The target is a Vibrio peptidyl-prolyl cis-trans isomerase, possibly a single domain of it, and the binder is a nanobody.

Target sequence: MKVHYHGELLDGTVFDSSVERGEPISFGLNQVIKGWQEGVQLMVVGEKTRFYIPSNLGYGKNGTGPIPPSAVLIFDVELLAIE

Starting design: QVQLQESGGGLVQAGGSLRLSCTVSGRTLDDYNVGWFRQAAGKGREFVAAMRRIGGSTYHTDSVKGRFTISKDSAKNTMYLQMNSLKPEDTAVYYCAHGPPIGYYDEEESYNNWGQGTQVTVSS

Structure prediction before any mutation:
């Protein structure tokens, strides 16, 4: 799958954005966080969807880098292609 | 197409040092998770170190913490693994890997592009 994404914390902090870089990413569904596995598999090409991902489907109690422990993640995802 | 090429492996005595390099082509390493895994003879491939896209943080598995350091040179699209205080148990084929930024950095399944591997042999 090939997507553009924009990721924020609940407080509006952007932790990552392919949109800001101008370069989409490609991945297999089994290679991403569980919340993306559950949500992105339901999308159709051309769809844009906002996901609110609870921490147990994201980076959990430990977080990762700028993502604090137990954080809810907000992703805007646009499905560009199924590869 | 993303391609990864390792270099810098070889034979070294215990206590010695090696620096592995992984040059990424077809994609900037800065937009993805990149990491090192290793496979000793007769064993599965295990996580060694990663540099995460989100926040740029580094992680090292406990057995190499304090001895190995992952780093990068974005201008050369190359990541490195500096291996110090090498032990015979570090003997393995070392693989560099590249995967989506929204993945789990320490899981083999989260990486979709792999190098061919470079042998590191540490003699006593």
């Amino acid at each position: 799958m090939k997507v553009h994404y924009h990721g924020e914390l609940l407080d509006g902090t952007v932790f990552d954005s392919s949109v800001e870089r101008g370069e989409p990413i490609s991945f297999g569904l089994n290679q991403v966080i569980k919340g993306w596995q559950e949500g992105v598999q339901l999308m159709v090409v051309g769809e844009k969807t906002r996901f609110y991902i609870p921490s147990n489907l994201g980076y959990g109690k430990n977080g990762t880098g700028p993502i604090p422990p137990s954080a809810v993640l907000i992703f805007d995802v646009e499905l560009l292609a199924i590869e | 197409q993303v391609q990864l090429q390792e270099s810098g492996g070889g034979l070294v005595q215990a206590g010695g040092s090696l620096r592995l390099s992984c040059t990424v082509s077809g994609r900037t390493l800065d937009d993805y998770n990149v990491g090192w895994f290793r496979q000793a003879a007769g064993k599965g491939r295990e996580f060694v170190a990663a540099m995460r896209r989100i926040g740029g943080s580094t992680y090292h598995t406990d057995s190499v913490k304090g001895r190995f350091t992952i780093s990068k040179d974005s201008a050369k699209n190359t990541m490195y693994l500096q291996m110090n205080s090498l032990k015979p148990e570090d003997t393995a084929v070392y693989y560099c890997a590249h995967g989506p930024p929204i993945g789990y950095y320490d899981e083999e399944e989260s990486y979709n592009n792999w190098g061919q591997g470079t042998q590191v042999t540490v003699s006593s």

All structures and binding outcomes here are computed, not measured. Residues are numbered sequentially along each chain, not by an antibody scheme.

The starting design sets CDR3 against a largely hydrophobic surface. Its Pro100 rests on target Phe27, Gln31 and Val32, and Pro101 on target Tyr5 and Ile25. Ile102 nestles against target Tyr5, Ile33, Trp36 and Phe75, while Gly103 and Tyr104 reach target Tyr59. In CDR2, Ile54 lies against target Phe15, Asp16, Tyr59, Pro66 and Ile67. Salt bridges join binder Arg53 to target Asp16 and, in CDR1, binder Asp31 to target Arg21.

Each round makes swaps in the binder and is compared with the reference, the best design so far.

## Round 1: positions 100 and 110

Pro100Gly/Ser110Asp in the binding region is predicted to strongly disfavor binding. No reliable pose emerges. Glycine gives up the ring that covers target Phe27, Gln31 and Val32 and may loosen CDR3, while aspartate adds charge near target Gln31. Either could be responsible.

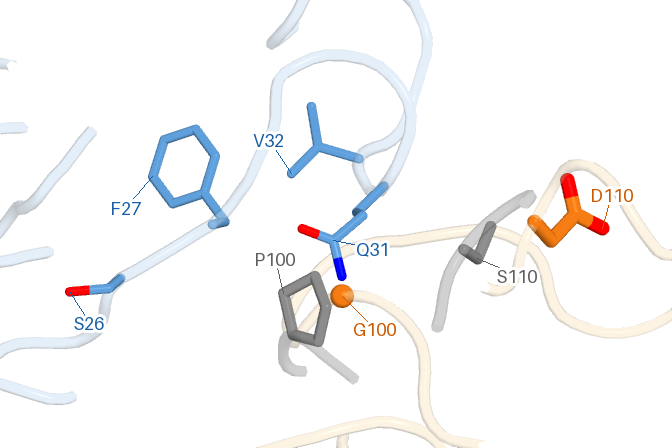
Pro100Gly/Ser110Asp near target Phe27, Gln31 and Val32, with old side chains gray, new ones orange and target residues blue. Only one of the repeated predictions is pictured each time, with dashes for its possible hydrogen bonds; the discussion ignores those that don't recur across predictions.

## Round 2: positions 104 and 111

Predicted binding by the Tyr104Ser/Tyr111Leu variant trails that of the reference. Its placement is uncertain. Serine is probably too short to replace Tyr104, which lies on target Ile33 and Tyr59 and hydrogen-bonds to the backbone of Lys34 and Gly58. Binder Tyr111 only grazes target Gln31, though its loss may also count.

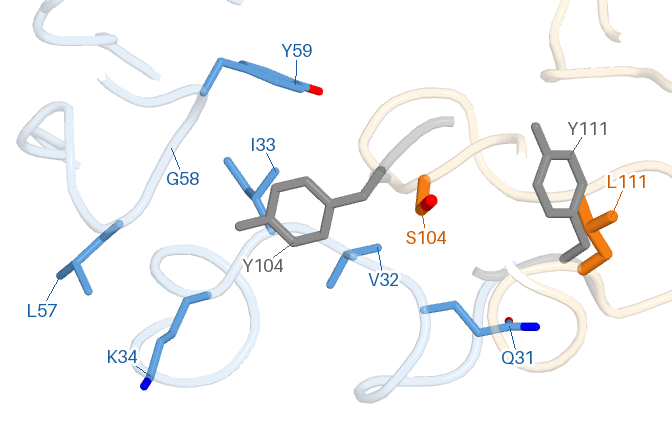
Tyr104Ser/Tyr111Leu with target Gln31, Ile33, Lys34, Gly58 and Tyr59.

## Round 3: positions 31 and 103

The expected effect of Asp31Tyr/Gly103Tyr is much weaker binding. The model finds no convincing arrangement. Tyrosine at 31 cannot keep the salt bridge to target Arg21. Binder Gly103 sits close enough for its backbone to hydrogen-bond to target Tyr59, so a large ring there may not fit.

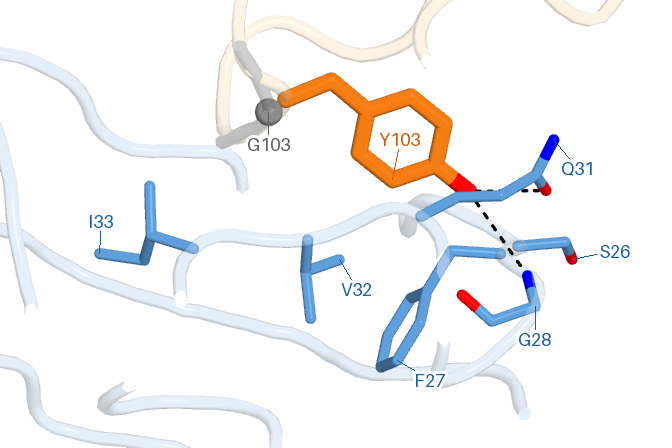
Gly103Tyr with target Phe27, Gln31, Val32 and Ile33.

## Round 4: positions 52 and 112

With Arg52Leu/Asn112Asp in place, the binder is predicted to outbind the reference. Leucine gives up arginine's hydrogen bond to target Thr64 and only brushes that residue. Asp112 leans on target Gln31 as asparagine did, and binder Ser110 gains a hydrogen bond to the Gln31 backbone. That bond may help, but the credit cannot be divided. Both swaps carry forward.

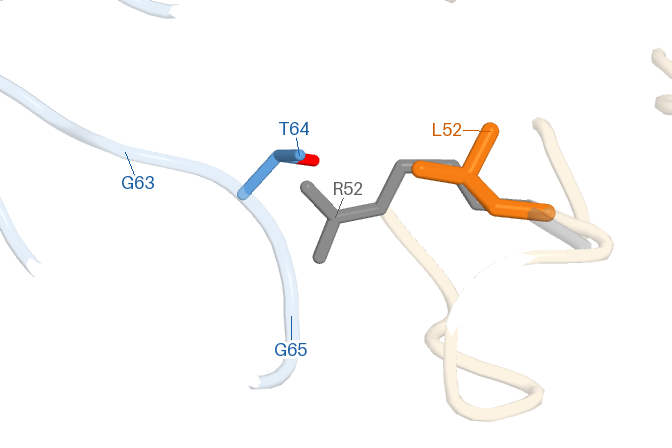
Arg52Leu beside target Gly63, Thr64 and Gly65.

## Round 5: positions 31 and 104

Asp31Glu/Tyr104Lys is predicted to disfavor binding. Glu31 still touches target Arg21 but loses the salt bridge and nears the like-charged target Glu23. Lys104 abandons tyrosine's packing and hydrogen bonds, and binder Gly103 loses its bond to target Tyr59. A new bond from binder Ser57 to the target Gly65 backbone evidently does not compensate.

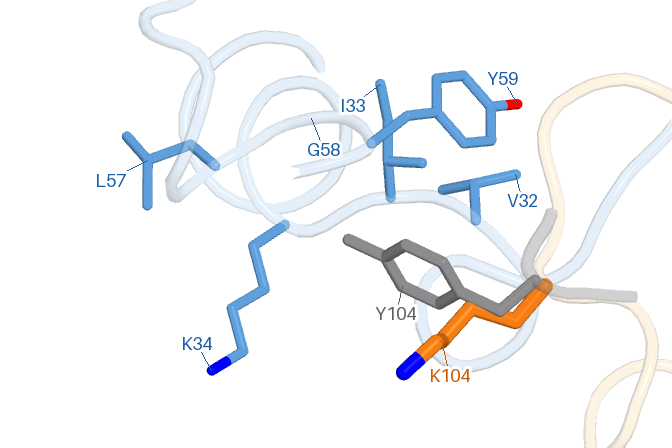
Tyr104Lys with target Ile33, Lys34, Gly58 and Tyr59.

## Round 6: positions 104 and 109

Modelled binding by the Tyr104Glu/Glu109Asn variant falls short of the reference. Position 109 stays marginal to target Asn30 and Gln31. Glu104, like lysine, merely skims target Gln31, and the bond from binder Gly103 to target Tyr59 disappears again. With both charges faring poorly, the missing tyrosine is the likelier cause.

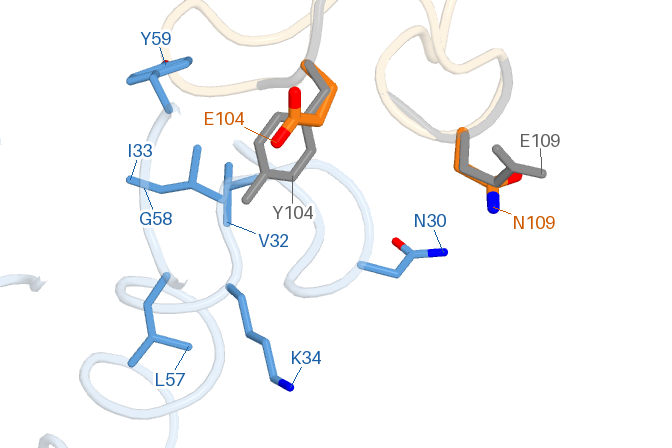
Tyr104Glu/Glu109Asn with target Asn30, Ile33, Lys34 and Tyr59.

## Round 7: positions 54 and 100

Ile54Ser/Pro100Ala is expected to leave binding neither stronger nor weaker. Ser54 retains packing on target Asp16 and Pro66 and adds a hydrogen bond to the Phe15 backbone. Ala100 keeps only target Gln31, to which binder Ser110 and Asp112 form new hydrogen bonds. Polar gains seem to offset the lost hydrophobic contact, and the reference stands.

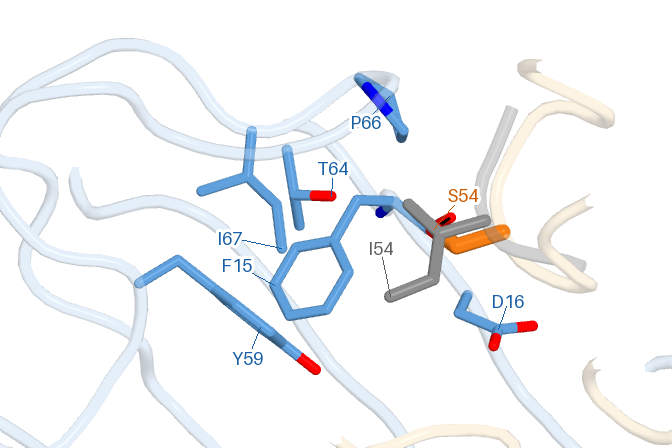
Ile54Ser with target Phe15, Asp16, Tyr59, Pro66 and Ile67.

## Round 8: positions 53 and 104

With Arg53Ala/Tyr104Arg in place, the binder is predicted to underperform the reference by a wide margin. Ala53 loses the salt bridge to target Asp16 and makes no lasting contact. Arg104 bonds to the backbone of target Asn30 and Gln31 instead of occupying tyrosine's site, and binder Gly103 releases target Tyr59. Losing grip in both loops may explain the size of the drop.

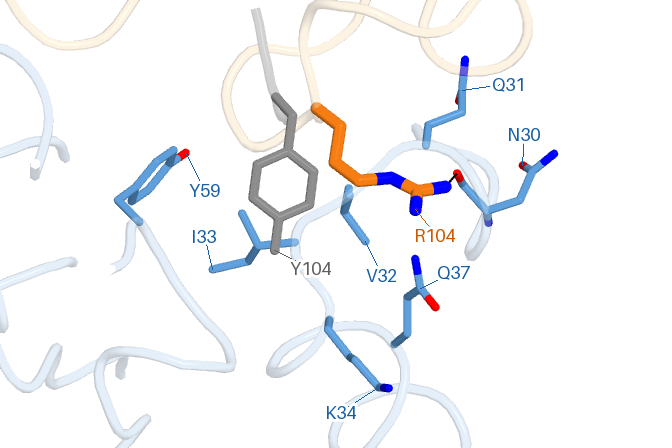
Tyr104Arg with target Asn30, Gln31, Ile33, Lys34 and Tyr59.

## Round 9: positions 32 and 59

Tyr32Arg/Tyr59Phe has a roughly neutral predicted influence on binding. Arg32 leaves target Ile25, and neighboring binder Asp31 loses target Arg21. Binder Phe59 still rests on target Thr64 but lacks the hydroxyl to bond with the Gly65 backbone. Binder Ser57 picks up that role and Asp112 bonds to target Gln31, perhaps balancing the losses. Neither swap is kept.

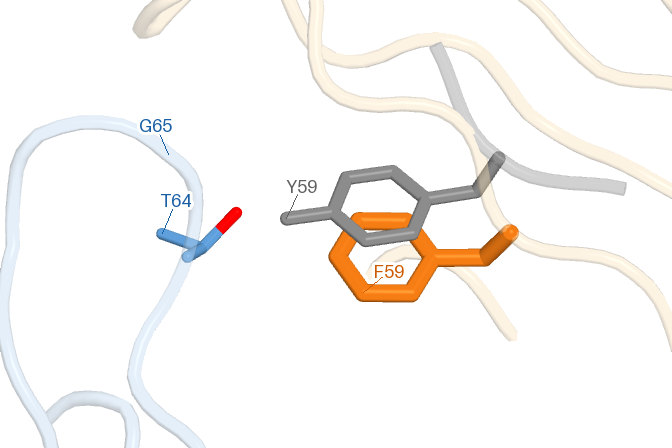
Binder Tyr59Phe beside target Thr64 and Gly65.

## Round 10: positions 53 and 54

Computed binding by the Arg53Ser/Ile54Thr variant lags behind the reference. Ser53 hardly reaches target Asp16, so the salt bridge is gone, and Thr54 has no stable contact with isoleucine's patch. Since serine at 54 was tolerated in round 7, the loss of Arg53 is the stronger suspect, although threonine may behave differently.

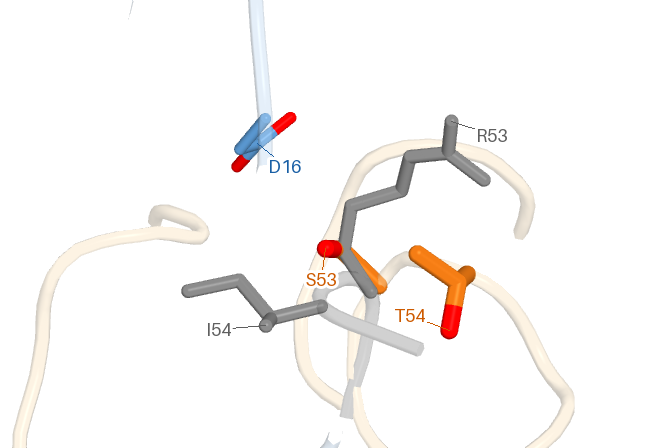
Arg53Ser/Ile54Thr near target Asp16, with the old binder laid onto the new pose.

## Round 11: positions 102 and 111

The expected effect of Ile102Leu/Tyr111Asp is far weaker binding. No dependable pose is found. Leucine is as hydrophobic as isoleucine but branches differently, which could matter among target Tyr5, Ile33, Trp36 and Phe75. Binder Tyr111 is also replaced, so the shape at 102 cannot be blamed alone.

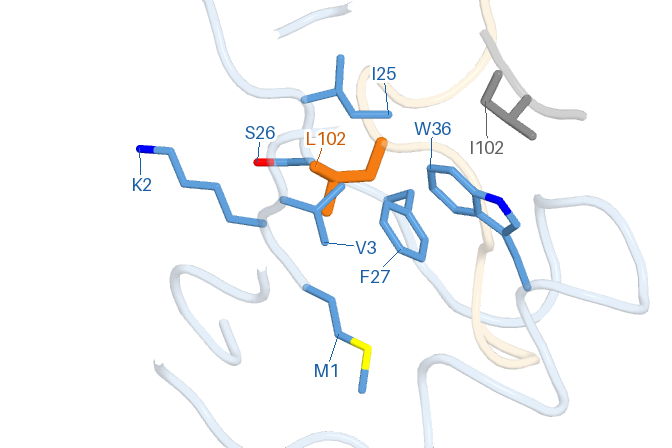
Ile102Leu laid onto the earlier design's pose, with target Ile25, Phe27 and Trp36.

## Round 12: positions 110 and 111

With Ser110Ala/Tyr111Asn in place, the binder is predicted to fall far below the reference. Its position is unresolved. Alanine removes the hydroxyl that can bond to the target Gln31 backbone. Binder Tyr111 has little target contact, yet all its replacements accompany a decline, suggesting that it supports the shape of CDR3.

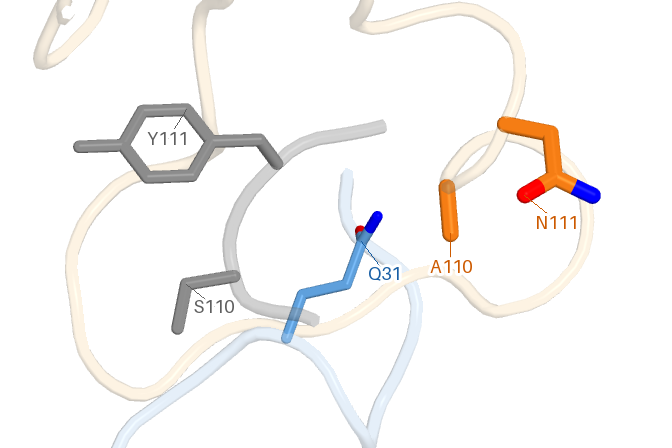
Ser110Ala/Tyr111Asn laid onto the earlier design's pose, beside target Gln31.

## Round 13: positions 57 and 103

Ser57Asn/Gly103Arg is predicted to disfavor binding heavily. The model cannot place the binder with confidence. Binder Ser57 lies at the fringe, by target Gly65 and Pro66. Arginine at 103, like tyrosine earlier, probably crowds the spot where the loop backbone meets target Tyr59.

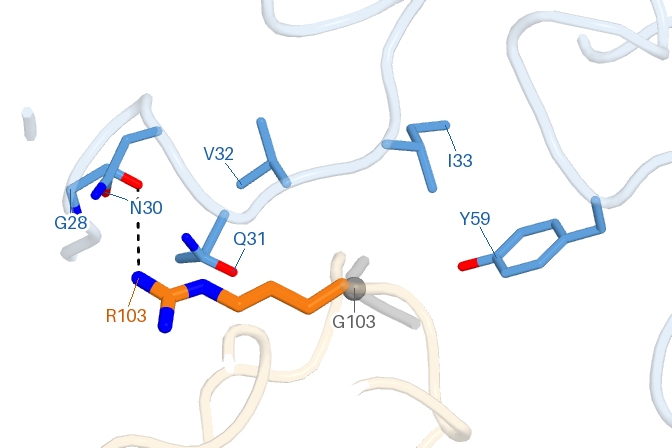
Gly103Arg with target Gln31, Val32, Ile33 and Tyr59.

## Round 14: positions 110 and 112

Predicted binding by the Ser110Ala/Asp112Thr variant surpasses that of the reference. Ala110 loses the bond to the target Gln31 backbone, and binder Tyr32 slips off target Ile25. Thr112, however, hydrogen-bonds to Gln31 where aspartate only packed, so a small neutral polar group may suit this site. Ser110Ala is evidently tolerable here, which points to Tyr111Asn in round 12. Both swaps join the reference.

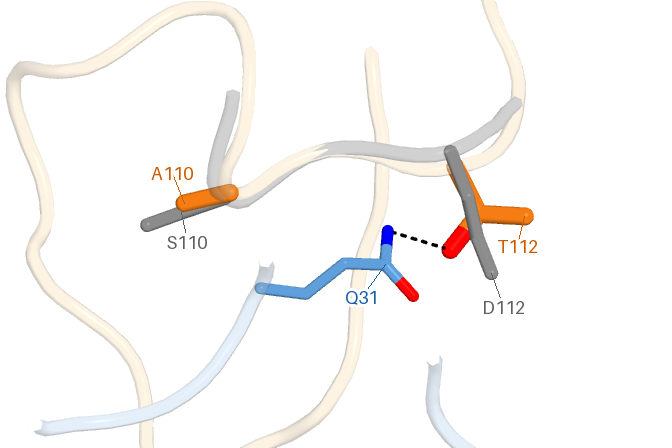
Ser110Ala/Asp112Thr beside target Gln31.

## Round 15: positions 52 and 101

Leu52Ile/Pro101Val is expected to make binding much weaker. Both new side chains touch only lightly, where Leu52 now packs on target Thr64 in the reference and Pro101 on target Tyr5 and Ile25. Binder Ile54 also loses target Tyr59 and Ile67, and binder Asp31 its salt bridge. These spreading losses suggest a shifted binder, possibly because proline no longer constrains CDR3.

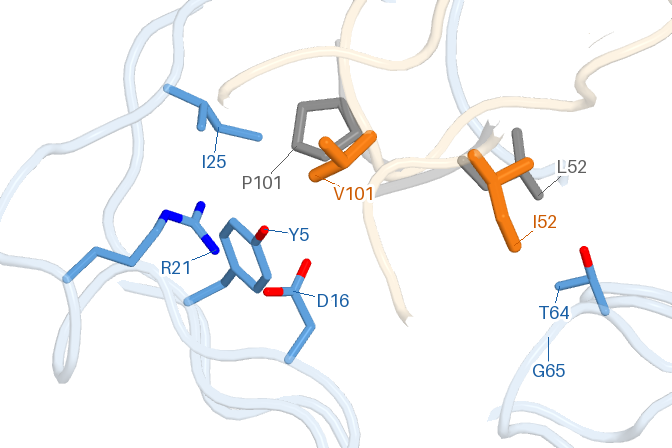
Leu52Ile/Pro101Val with target Tyr5, Ile25 and Thr64.

## Round 16: positions 52 and 55

With Leu52Phe/Gly55Met in place, the binder is predicted to underperform the reference badly. Both residues gain contact: Phe52 reaches target Tyr59 as well as Thr64, and Met55 rests on target Pro66. But binder Ile54 loses target Tyr59 and Ile67, so the added bulk may displace CDR2 from a better fit.

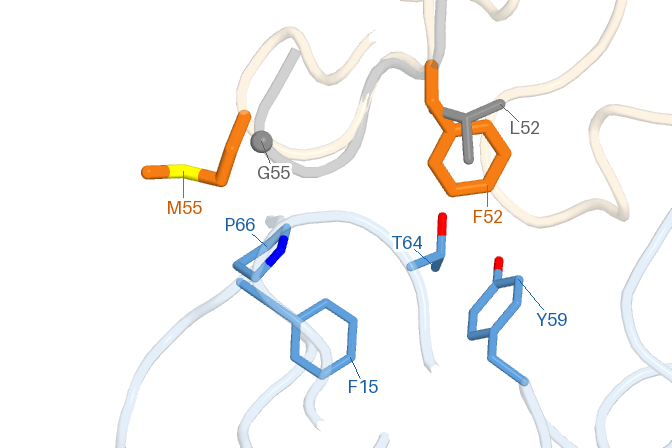
Leu52Phe/Gly55Met with target Tyr59, Thr64 and Pro66.

## Round 17: positions 53 and 100

Arg53Phe/Pro100Leu is predicted to work against binding. Phe53 cannot pair with target Asp16, and Leu100 holds target Phe27 but not Gln31 or Val32. Binder Asp31 loses its salt bridge, and Ile54 part of its patch. New backbone hydrogen bonds from binder Ile102 and Glu109 apparently fail to make up the difference.

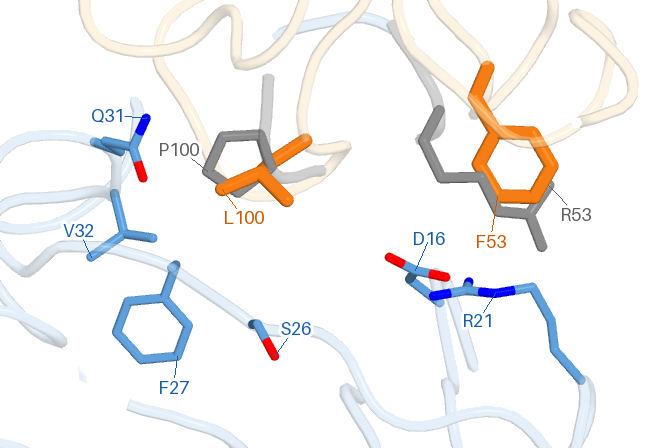
Arg53Phe/Pro100Leu with target Asp16, Arg21, Phe27, Gln31 and Val32.

## Round 18: positions 52 and 102

Modelled binding by the Leu52Phe/Ile102Arg variant trails the reference by a long way. No trustworthy pose results. Arginine would put a charge into the hydrophobic pocket around target Trp36 and Phe75, which is probably costly. Phe52 also featured in round 16's decline and may share the blame.

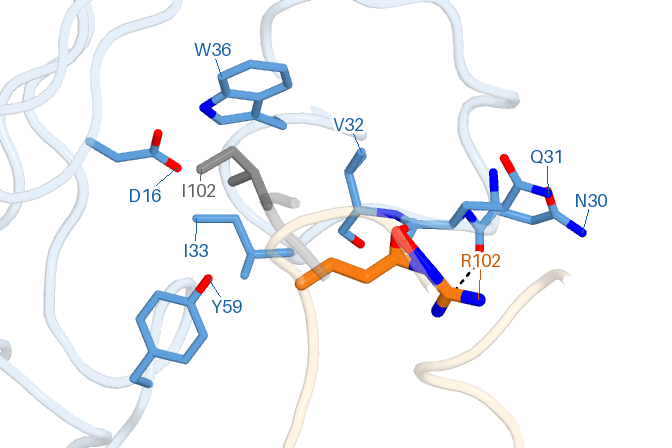
Ile102Arg with target Val32, Ile33, Trp36 and Tyr59.

## Round 19: positions 31 and 103

The expected effect of Asp31Trp/Gly103Ala is stronger binding. Trp31 gives up the salt bridge but still lies against target Arg21, and it hydrogen-bonds to target Glu23. An indole suits both roles, offering a flat face and an NH donor. Ala103 preserves the backbone bond to target Tyr59, and its methyl may steady the loop without crowding it. Their separate contributions are unknown, and both are kept.

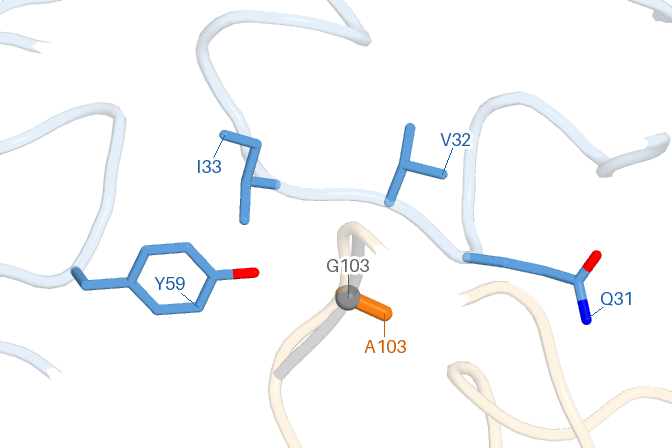
Gly103Ala with target Gln31, Val32, Ile33 and Tyr59.

## What this target wants

The best design overall carries Asp31Trp/Arg52Leu/Gly103Ala/Ser110Ala/Asn112Thr. Its predicted binding is far better than that of the start, with moderate confidence in the modelled interface.

Final design: QVQLQESGGGLVQAGGSLRLSCTVSGRTLDWYNVGWFRQAAGKGREFVAAMLRIGGSTYHTDSVKGRFTISKDSAKNTMYLQMNSLKPEDTAVYYCAHGPPIAYYDEEEAYTNWGQGTQVTVSS

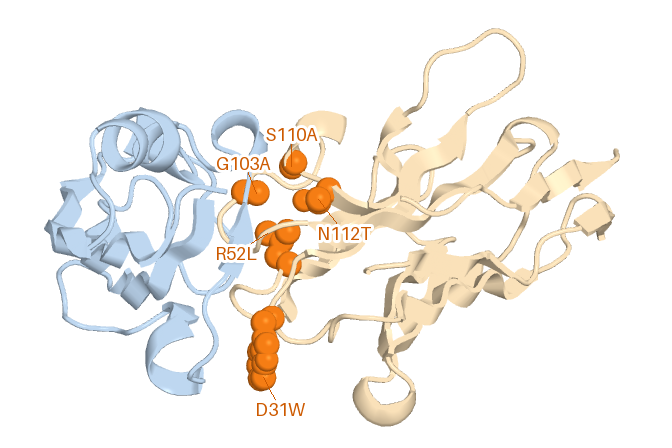
The whole final complex, with the target pale blue, the binder pale orange and the side chains that differ from the start as orange spheres.

Because the swaps came in pairs, preferences at single positions are inferences. In the binder's CDR3, the predictions favor Pro101 against target Tyr5 and Ile25, Ile102 in the pocket by target Trp36 and Phe75, and a small residue at 103. They favor Tyr104, whose ring and hydroxyl can provide both packing and hydrogen bonds around target Ile33, Lys34, Gly58 and Tyr59. Proline is the safest choice at 100, though alanine was tolerated in one pairing.

Around that core, the predictions favor binder Arg53 opposite target Asp16, Trp31 by target Arg21 and Glu23, and Thr112 bonding to target Gln31. Leucine suits binder position 52, while 54 can take isoleucine for packing or, in one pairing, serine for a hydrogen bond.

They argue against bulk at binder position 103, charge at 102 or 104, enlarging 52 and 55 together, and removing Arg53. They also argue against replacing Tyr111, however little it touches the target.